# Side-chain changes in a minibinder for a GIY-YIG nuclease family protein

The target is a GIY-YIG nuclease family protein from Chloroflexota.

Target sequence: MSVFTPAHLGKWEALYKRLLEGESLPLTEDGVWMLGRKTGIIAVTHDGEPIYIEATRDIGKTVGEYINGGANCDFRTKVATVEFGASPRNANERSRKGPLADRINRMLPQYRFTAVPATDALAERLAGAFTIVADPRLNGPTAHANAVIDALPR

Starting binder sequence: MTEEQRRLDREVERLFRRLQRAIRSGDAEGSIRYAYRLIKVLNEEPRVQKRLERENPALRREARR

The two are predicted to dock like this:
Amino acid sequence: MSVFTPAHLGKWEALYKRLLEGESLPLTEDGVWMLGRKTGIIAVTHDGEPIYIEATRDIGKTVGEYINGGANCDFRTKVATVEFGASPRNANERSRKGPLADRINRMLPQYRFTAVPATDALAERLAGAFTIVADPRLNGPTAHANAVIDALPR
Amino acid sequence: MTEEQRRLDREVERLFRRLQRAIRSGDAEGSIRYAYRLIKVLNEEPRVQKRLERENPALRREARR
């Protein structure tokens, strides 16, 4: 039985590998200042394993929100719910300030990130496909790593 | 923009929306199906490759080698 693999990405496999195997940066303010205001794709890793993939119109701003919180930071909300079991009802608010936010902040040094530039529409579309290949745990329930590839249309 | 490019753009958008819907609903088989179809169309779109190489010069060198 086959799964959706990097080889199925065709010519986009190189970009996938750059995103997931390329040089990573610490998830800290020092890493953020090195970023431009570019549209692209961000991947976050923990112990070398991808845990989150997101397309964004502003890589630097988005990584800054991972570190410091933002009004609607899905990454921190998912760390709150997936890693710490917070209720989805108030996880976004609790991820921004207070004891849960403090726990998230203490976890951040264990994370690293990479980013690759891509245009808005391309970034979203490629991130969608890359998420299915990598199956990162914070992007939600697995799309299914062992799905039968034989069912794919030709 | 040509008719062919417009058609491909619509197909990519359609597949992407179905992919997003499948992911949100936990439809694993659908997610893989639409991701696979989406990638096939993106592999055939030359404008997309040129845009990406402009934004990532290292990929241009890799493609030539």

All structures here are predicted, and every shift in binding is computed from them rather than measured.

## 1. What does P46A do in the binder's second helix?

Computed binding goes down. P46 has no steady contact with the target, and with alanine there the model cannot place the binder reliably. Alanine usually suits a helix better than proline, and the contacts do not explain the drop. The starting design remains the baseline.

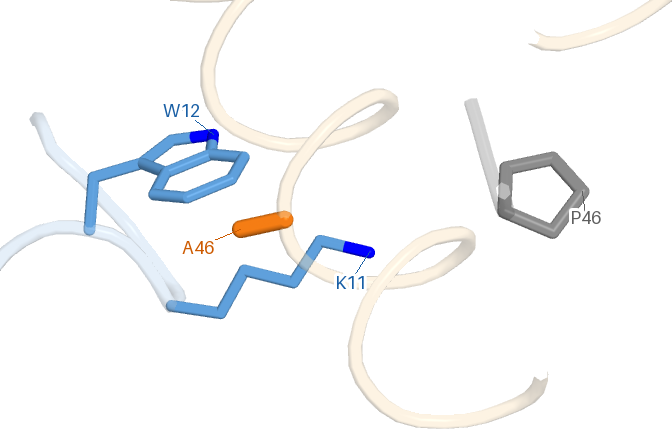
P46A is overlaid on the baseline pose, with the old side chain gray, the new one orange, and target K11 and W12 blue. In every panel, a dashed line is a polar contact in that particular model; the description keeps to bonds found in a majority of the models.

## 2. How does L38I, a swap between isomers, fare?

This candidate ranks lower and is set aside. In helix 2, L38 lies against target R125, whereas the isoleucine version has no dependable pose. Isoleucine branches closer to the backbone, so it may fit less well along the arginine's hydrocarbon stem.

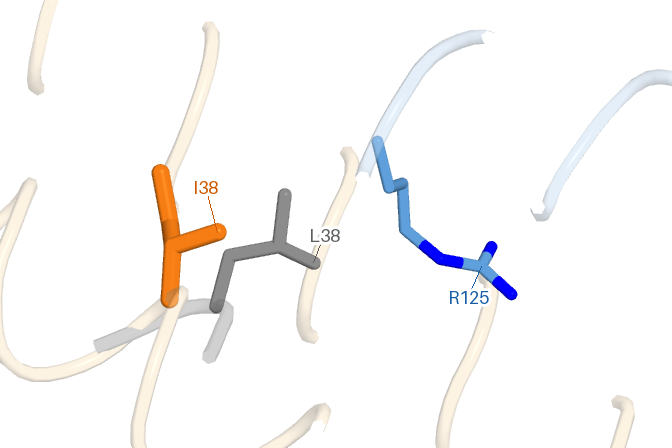
L38I is shown beside target R125.

## 3. What happens when A35F adds a ring to helix 2?

Predicted affinity is lower, so alanine stays. A35 nestles among target F4, A129 and I132, and with phenylalanine no clear binding arrangement emerges. The patch is hydrophobic but probably has too little room for a ring.

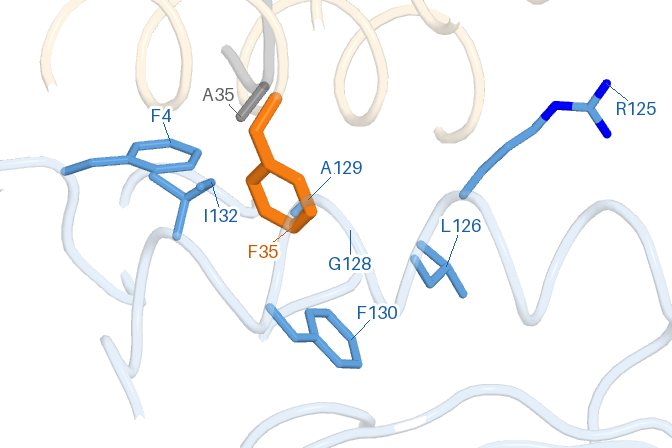
A35F is overlaid on the baseline pose among target residues including F4, A129 and I132.

## 4. What is the effect of L19P in helix 1?

The candidate is less likely to bind, by the model. L19 covers target G128 and I132, while the proline variant's position is uncertain. Proline offers less nonpolar reach and lacks the backbone NH that a helix uses for hydrogen bonding, and either could account for the loss. The baseline keeps leucine.

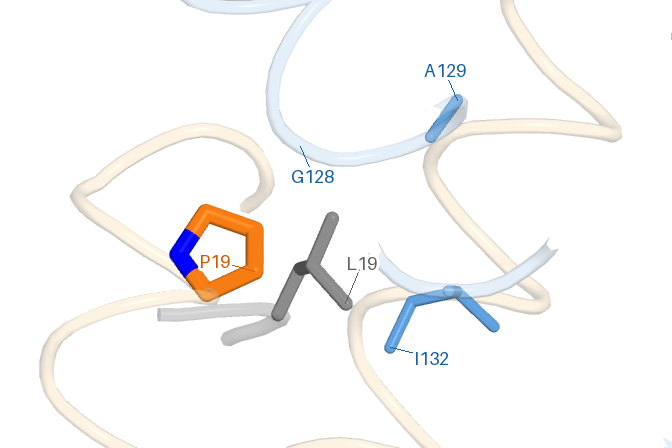
L19P appears with target G128, A129 and I132.

## 5. How does Y36I compare with the baseline?

It ranks lower and is dropped. From helix 2, Y36 rests against target F4, H8 and L152, but the model finds no convincing placement with isoleucine. A broad aromatic ring may span these residues in a way that a compact, branched side chain cannot.

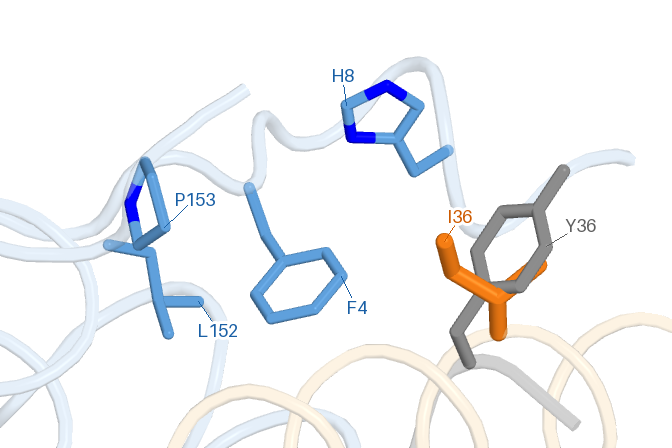
Y36I is shown with target F4, H8, L152 and P153.

## 6. What follows when N43S exchanges polar residues in helix 2?

Computed binding goes down, and asparagine is retained. N43 hydrogen-bonds to the backbone of target L9 and K11, lies against K11, and also bonds to it through its own backbone. The serine variant cannot be positioned with confidence, perhaps because its hydroxyl lacks the amide's reach.

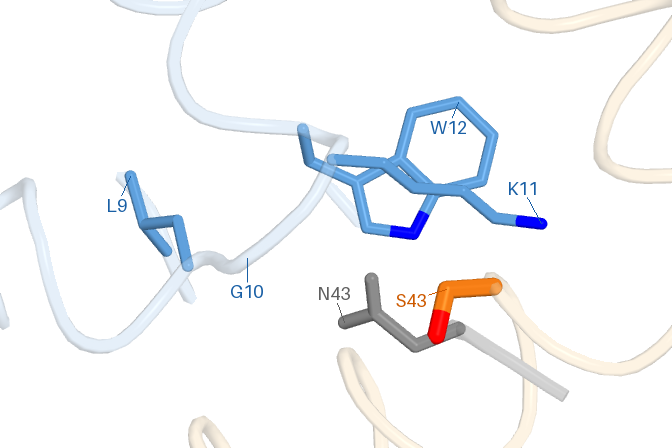
N43S is overlaid on the baseline pose beside target L9, G10, K11 and W12.

## 7. What does the charge reversal E55R do in helix 2?

Predicted affinity is lower, leaving the baseline as it is. E55 only grazes target P117, A118 and T119, yet arginine leaves the complex poorly defined. Such marginal contacts do not explain the result.

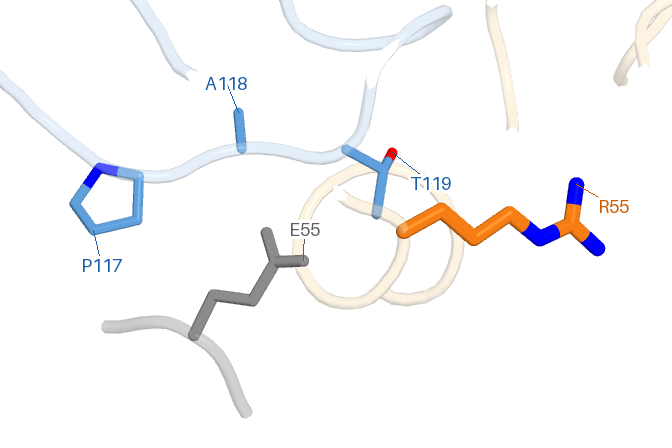
E55R is overlaid on the baseline pose near target P117, A118 and T119.

## 8. How does the same reversal, E13R, play out in helix 1?

By the model, this candidate is less likely to bind. E13 forms a salt bridge with target R125, and the arginine variant yields no trustworthy pose. Replacing an attractive pair with like charges is a plausible cause. Glutamate stays.

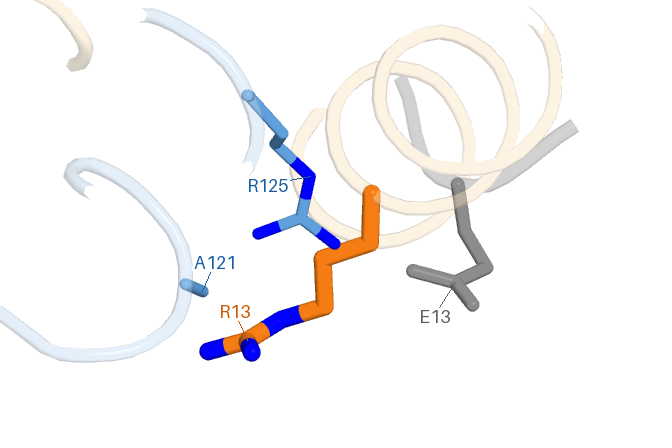
E13R is overlaid on the baseline pose next to target A121 and R125.

## 9. What comes of K50E in helix 2?

Computed binding goes up, and this candidate becomes the baseline. Neither lysine nor glutamate touches the target steadily here, although elsewhere binder I39 gains contact with target F4. The effect may be indirect, through overall charge or helix stability, since local contacts offer no explanation.

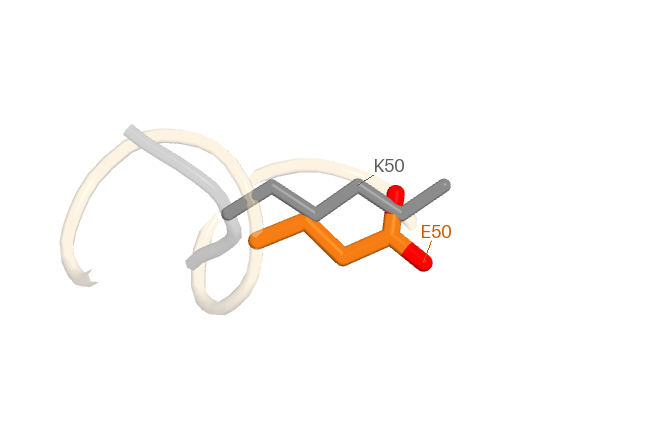
K50E is shown with no target residue close enough to draw.

## 10. What happens when V12A shortens a side chain in helix 1?

Predicted affinity is far higher, and the change joins K50E in the baseline. Alanine touches target R125 just as valine does, but the binder shifts. Binder D9 gains a salt bridge to R125, and binder L42 picks up contacts with target R125 and L126. Meanwhile, binder V48 and E55 lose contact with target W12 and T119, respectively.

The smaller side chain may let its neighbours close around the arginine. Alanine also favors a helix more than valine does, which could contribute.

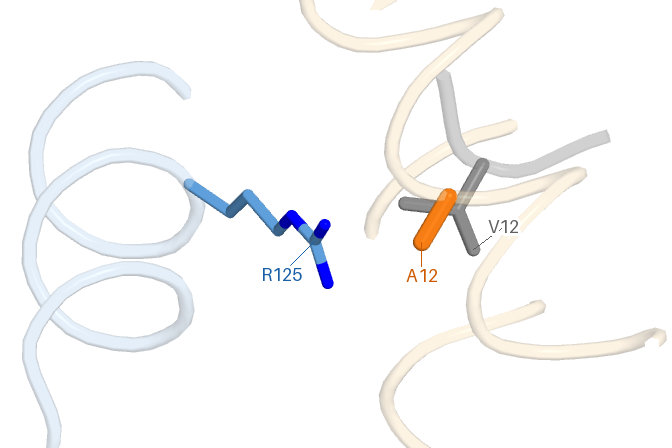
V12A is shown against target R125.

## 11. What does the added hydroxyl of F16Y do?

The candidate ranks about the same and is not carried forward. Either ring, projecting from helix 1, lies on target E124 and R125, which suggests that the hydroxyl adds little. The pose shifts: binder V48 meets target K11 and W12, and binder R51 hydrogen-bonds to target T119, while binder Q49 and L52 leave target W12 and A118, respectively. These gains and losses may offset each other.

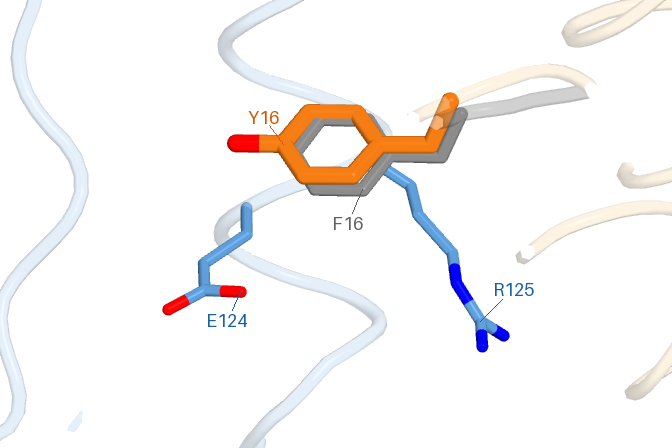
F16Y appears beside target E124 and R125.

## 12. How does P46A fare alongside V12A and K50E?

This candidate is more likely to bind, by the model, and becomes the baseline. Where P46 only brushes target K11 and W12, A46 settles against W12. As the pose shifts, binder R47 comes to rest on target K11 and binder E50 forms a salt bridge with it. Binder L42 and Q49 lose their packing against target W12, and binder L52 leaves target A118.

The same change ranks lower in candidate 1, so its effect depends on the surrounding sequence. Removing proline may help only once E50 is available to pair with target K11, but V12A is also present and no candidate separates their roles.

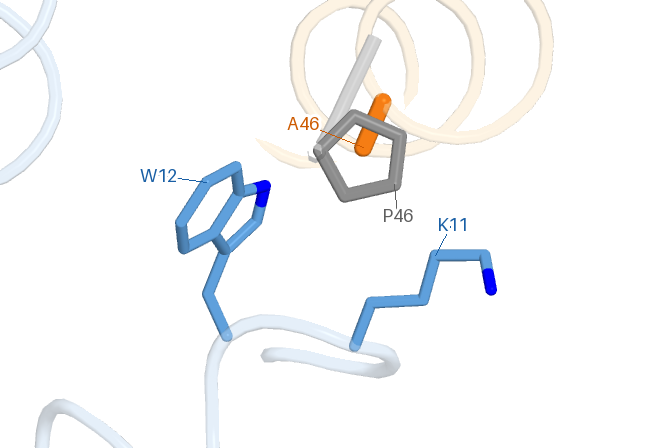
P46A is shown with target K11 and W12.

## 13. What does A46S do at that same position?

Computed binding is essentially unchanged, and the baseline keeps alanine. Serine only skims target K11 and W12, whereas alanine sits against W12. That contact therefore seems unlikely to be the main source of the previous gain, which may owe more to the removal of proline.

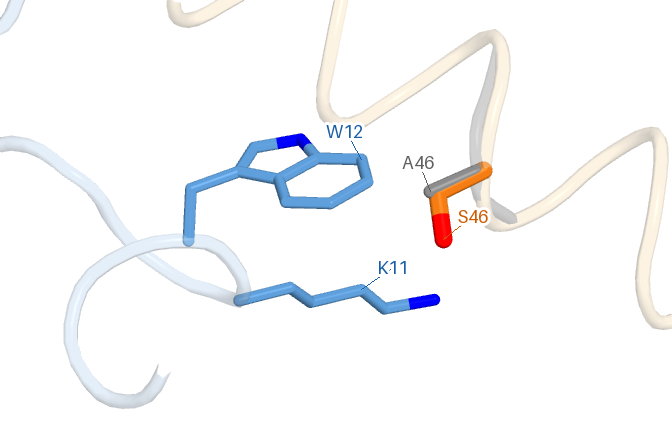
A46S appears next to target K11 and W12.

## 14. What is the effect of A35Y in helix 2?

Predicted affinity is far lower, and the change is discarded. In this baseline A35 touches target F4 and I132. Tyrosine reaches A129 as well, but the binder moves. Although binder A46 gains contact with target K11, binder L19, L38 and I39 part from target G128, R125 and F4, respectively.

Together with A35F, this suggests that a large ring here wedges the surfaces apart. Extra contact at one position can come at the cost of packing across both helices.

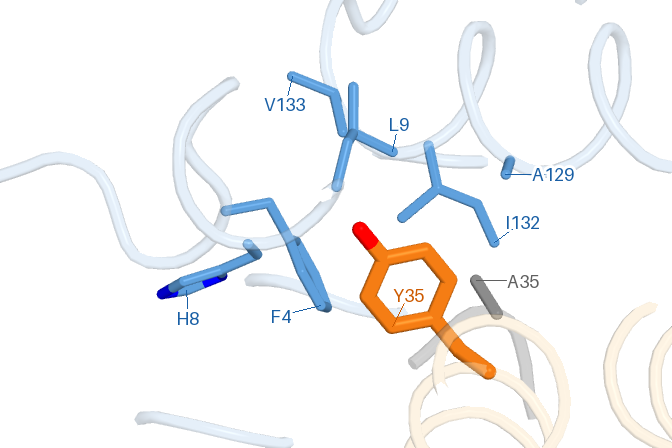
A35Y is shown among target residues including F4, A129 and I132.

## 15. What does R65T do at the binder's C-terminus?

The ranking holds about level, so the baseline stands. Neither arginine nor threonine makes lasting contact with the target from this loop position, which probably explains why removing the charge matters little.

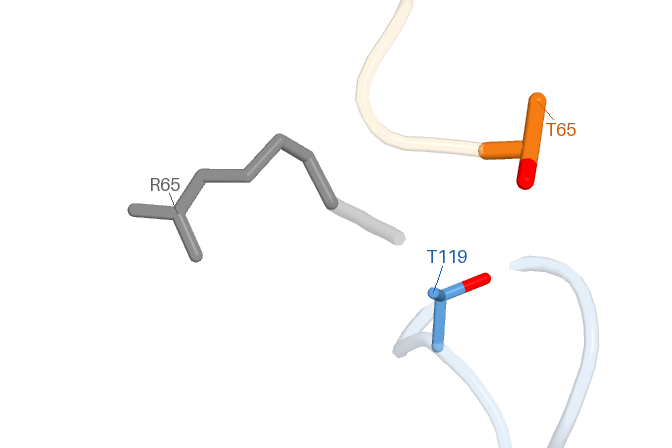
R65T is shown near target T119, with the baseline binder overlaid on the candidate's pose.

## 16. How does E29A in helix 2 compare?

Predicted affinity is about the same, and the change is not kept. Neither glutamate nor alanine engages the target consistently, so this side chain appears to contribute little to the interface.

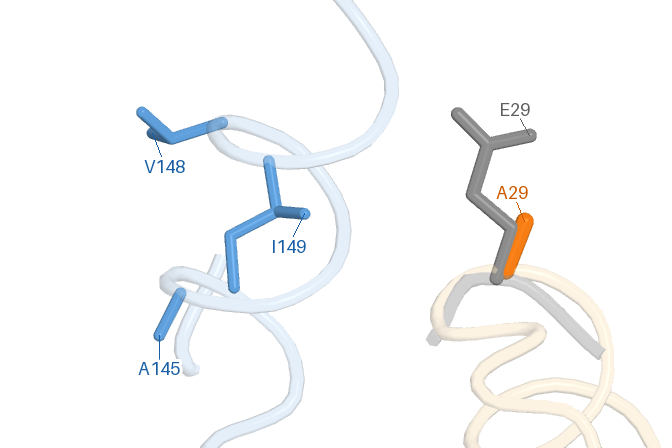
E29A appears with target A145, V148 and I149.

## What does this target want from a binder?

The best design is candidate 12, which carries V12A, P46A and K50E. It ranks far higher than the start, and its interface is predicted with confidence.

Final binder sequence: MTEEQRRLDREAERLFRRLQRAIRSGDAEGSIRYAYRLIKVLNEEARVQERLERENPALRREARR

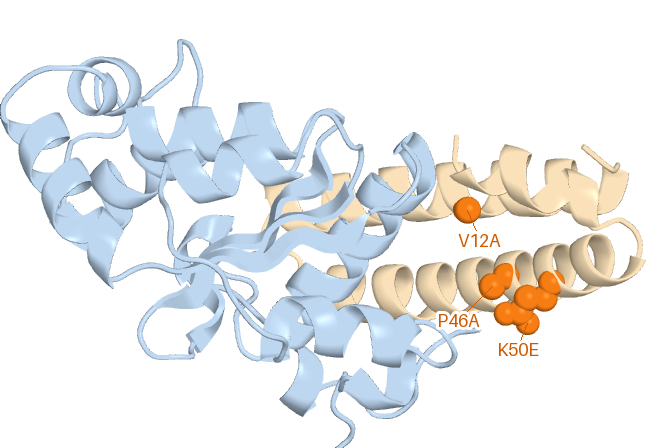
The whole final complex shows the target in pale blue and the binder in pale orange, with side chains that differ from the start as orange spheres.

The predictions favor a binder that surrounds target R125 with both charge and nonpolar surface. Acidic binder residues D9 and E13 form the salt bridges, while F16, L38 and L42 pack around the arginine and a small A12 appears to leave them room. Tyrosine serves about as well as phenylalanine at binder position 16.

Across the target's hydrophobic surface, the model prefers closely fitted nonpolar side chains. Binder L19 and I23 cover target I132, and a small A35 fits against target F4 and I132. The binder's aromatic Y36 lies on target F4 and H8, and its I39 meets target F4, L9 and W12.

At the target loop containing G10 and K11, the favored binder offers the N43 amide for hydrogen bonds to the backbone and an acidic E50 to pair with the lysine. With A12 and E50 in place, alanine or serine suits binder position 46.

The predictions argue against large rings at binder position 35. In the starting design, the only setting where they are tested, proline at 19, arginine at 13 or 55, isoleucine at 36 or 38, and serine at 43 are also disfavored. The changes tried at binder positions 29 and 65 leave computed binding about where it is.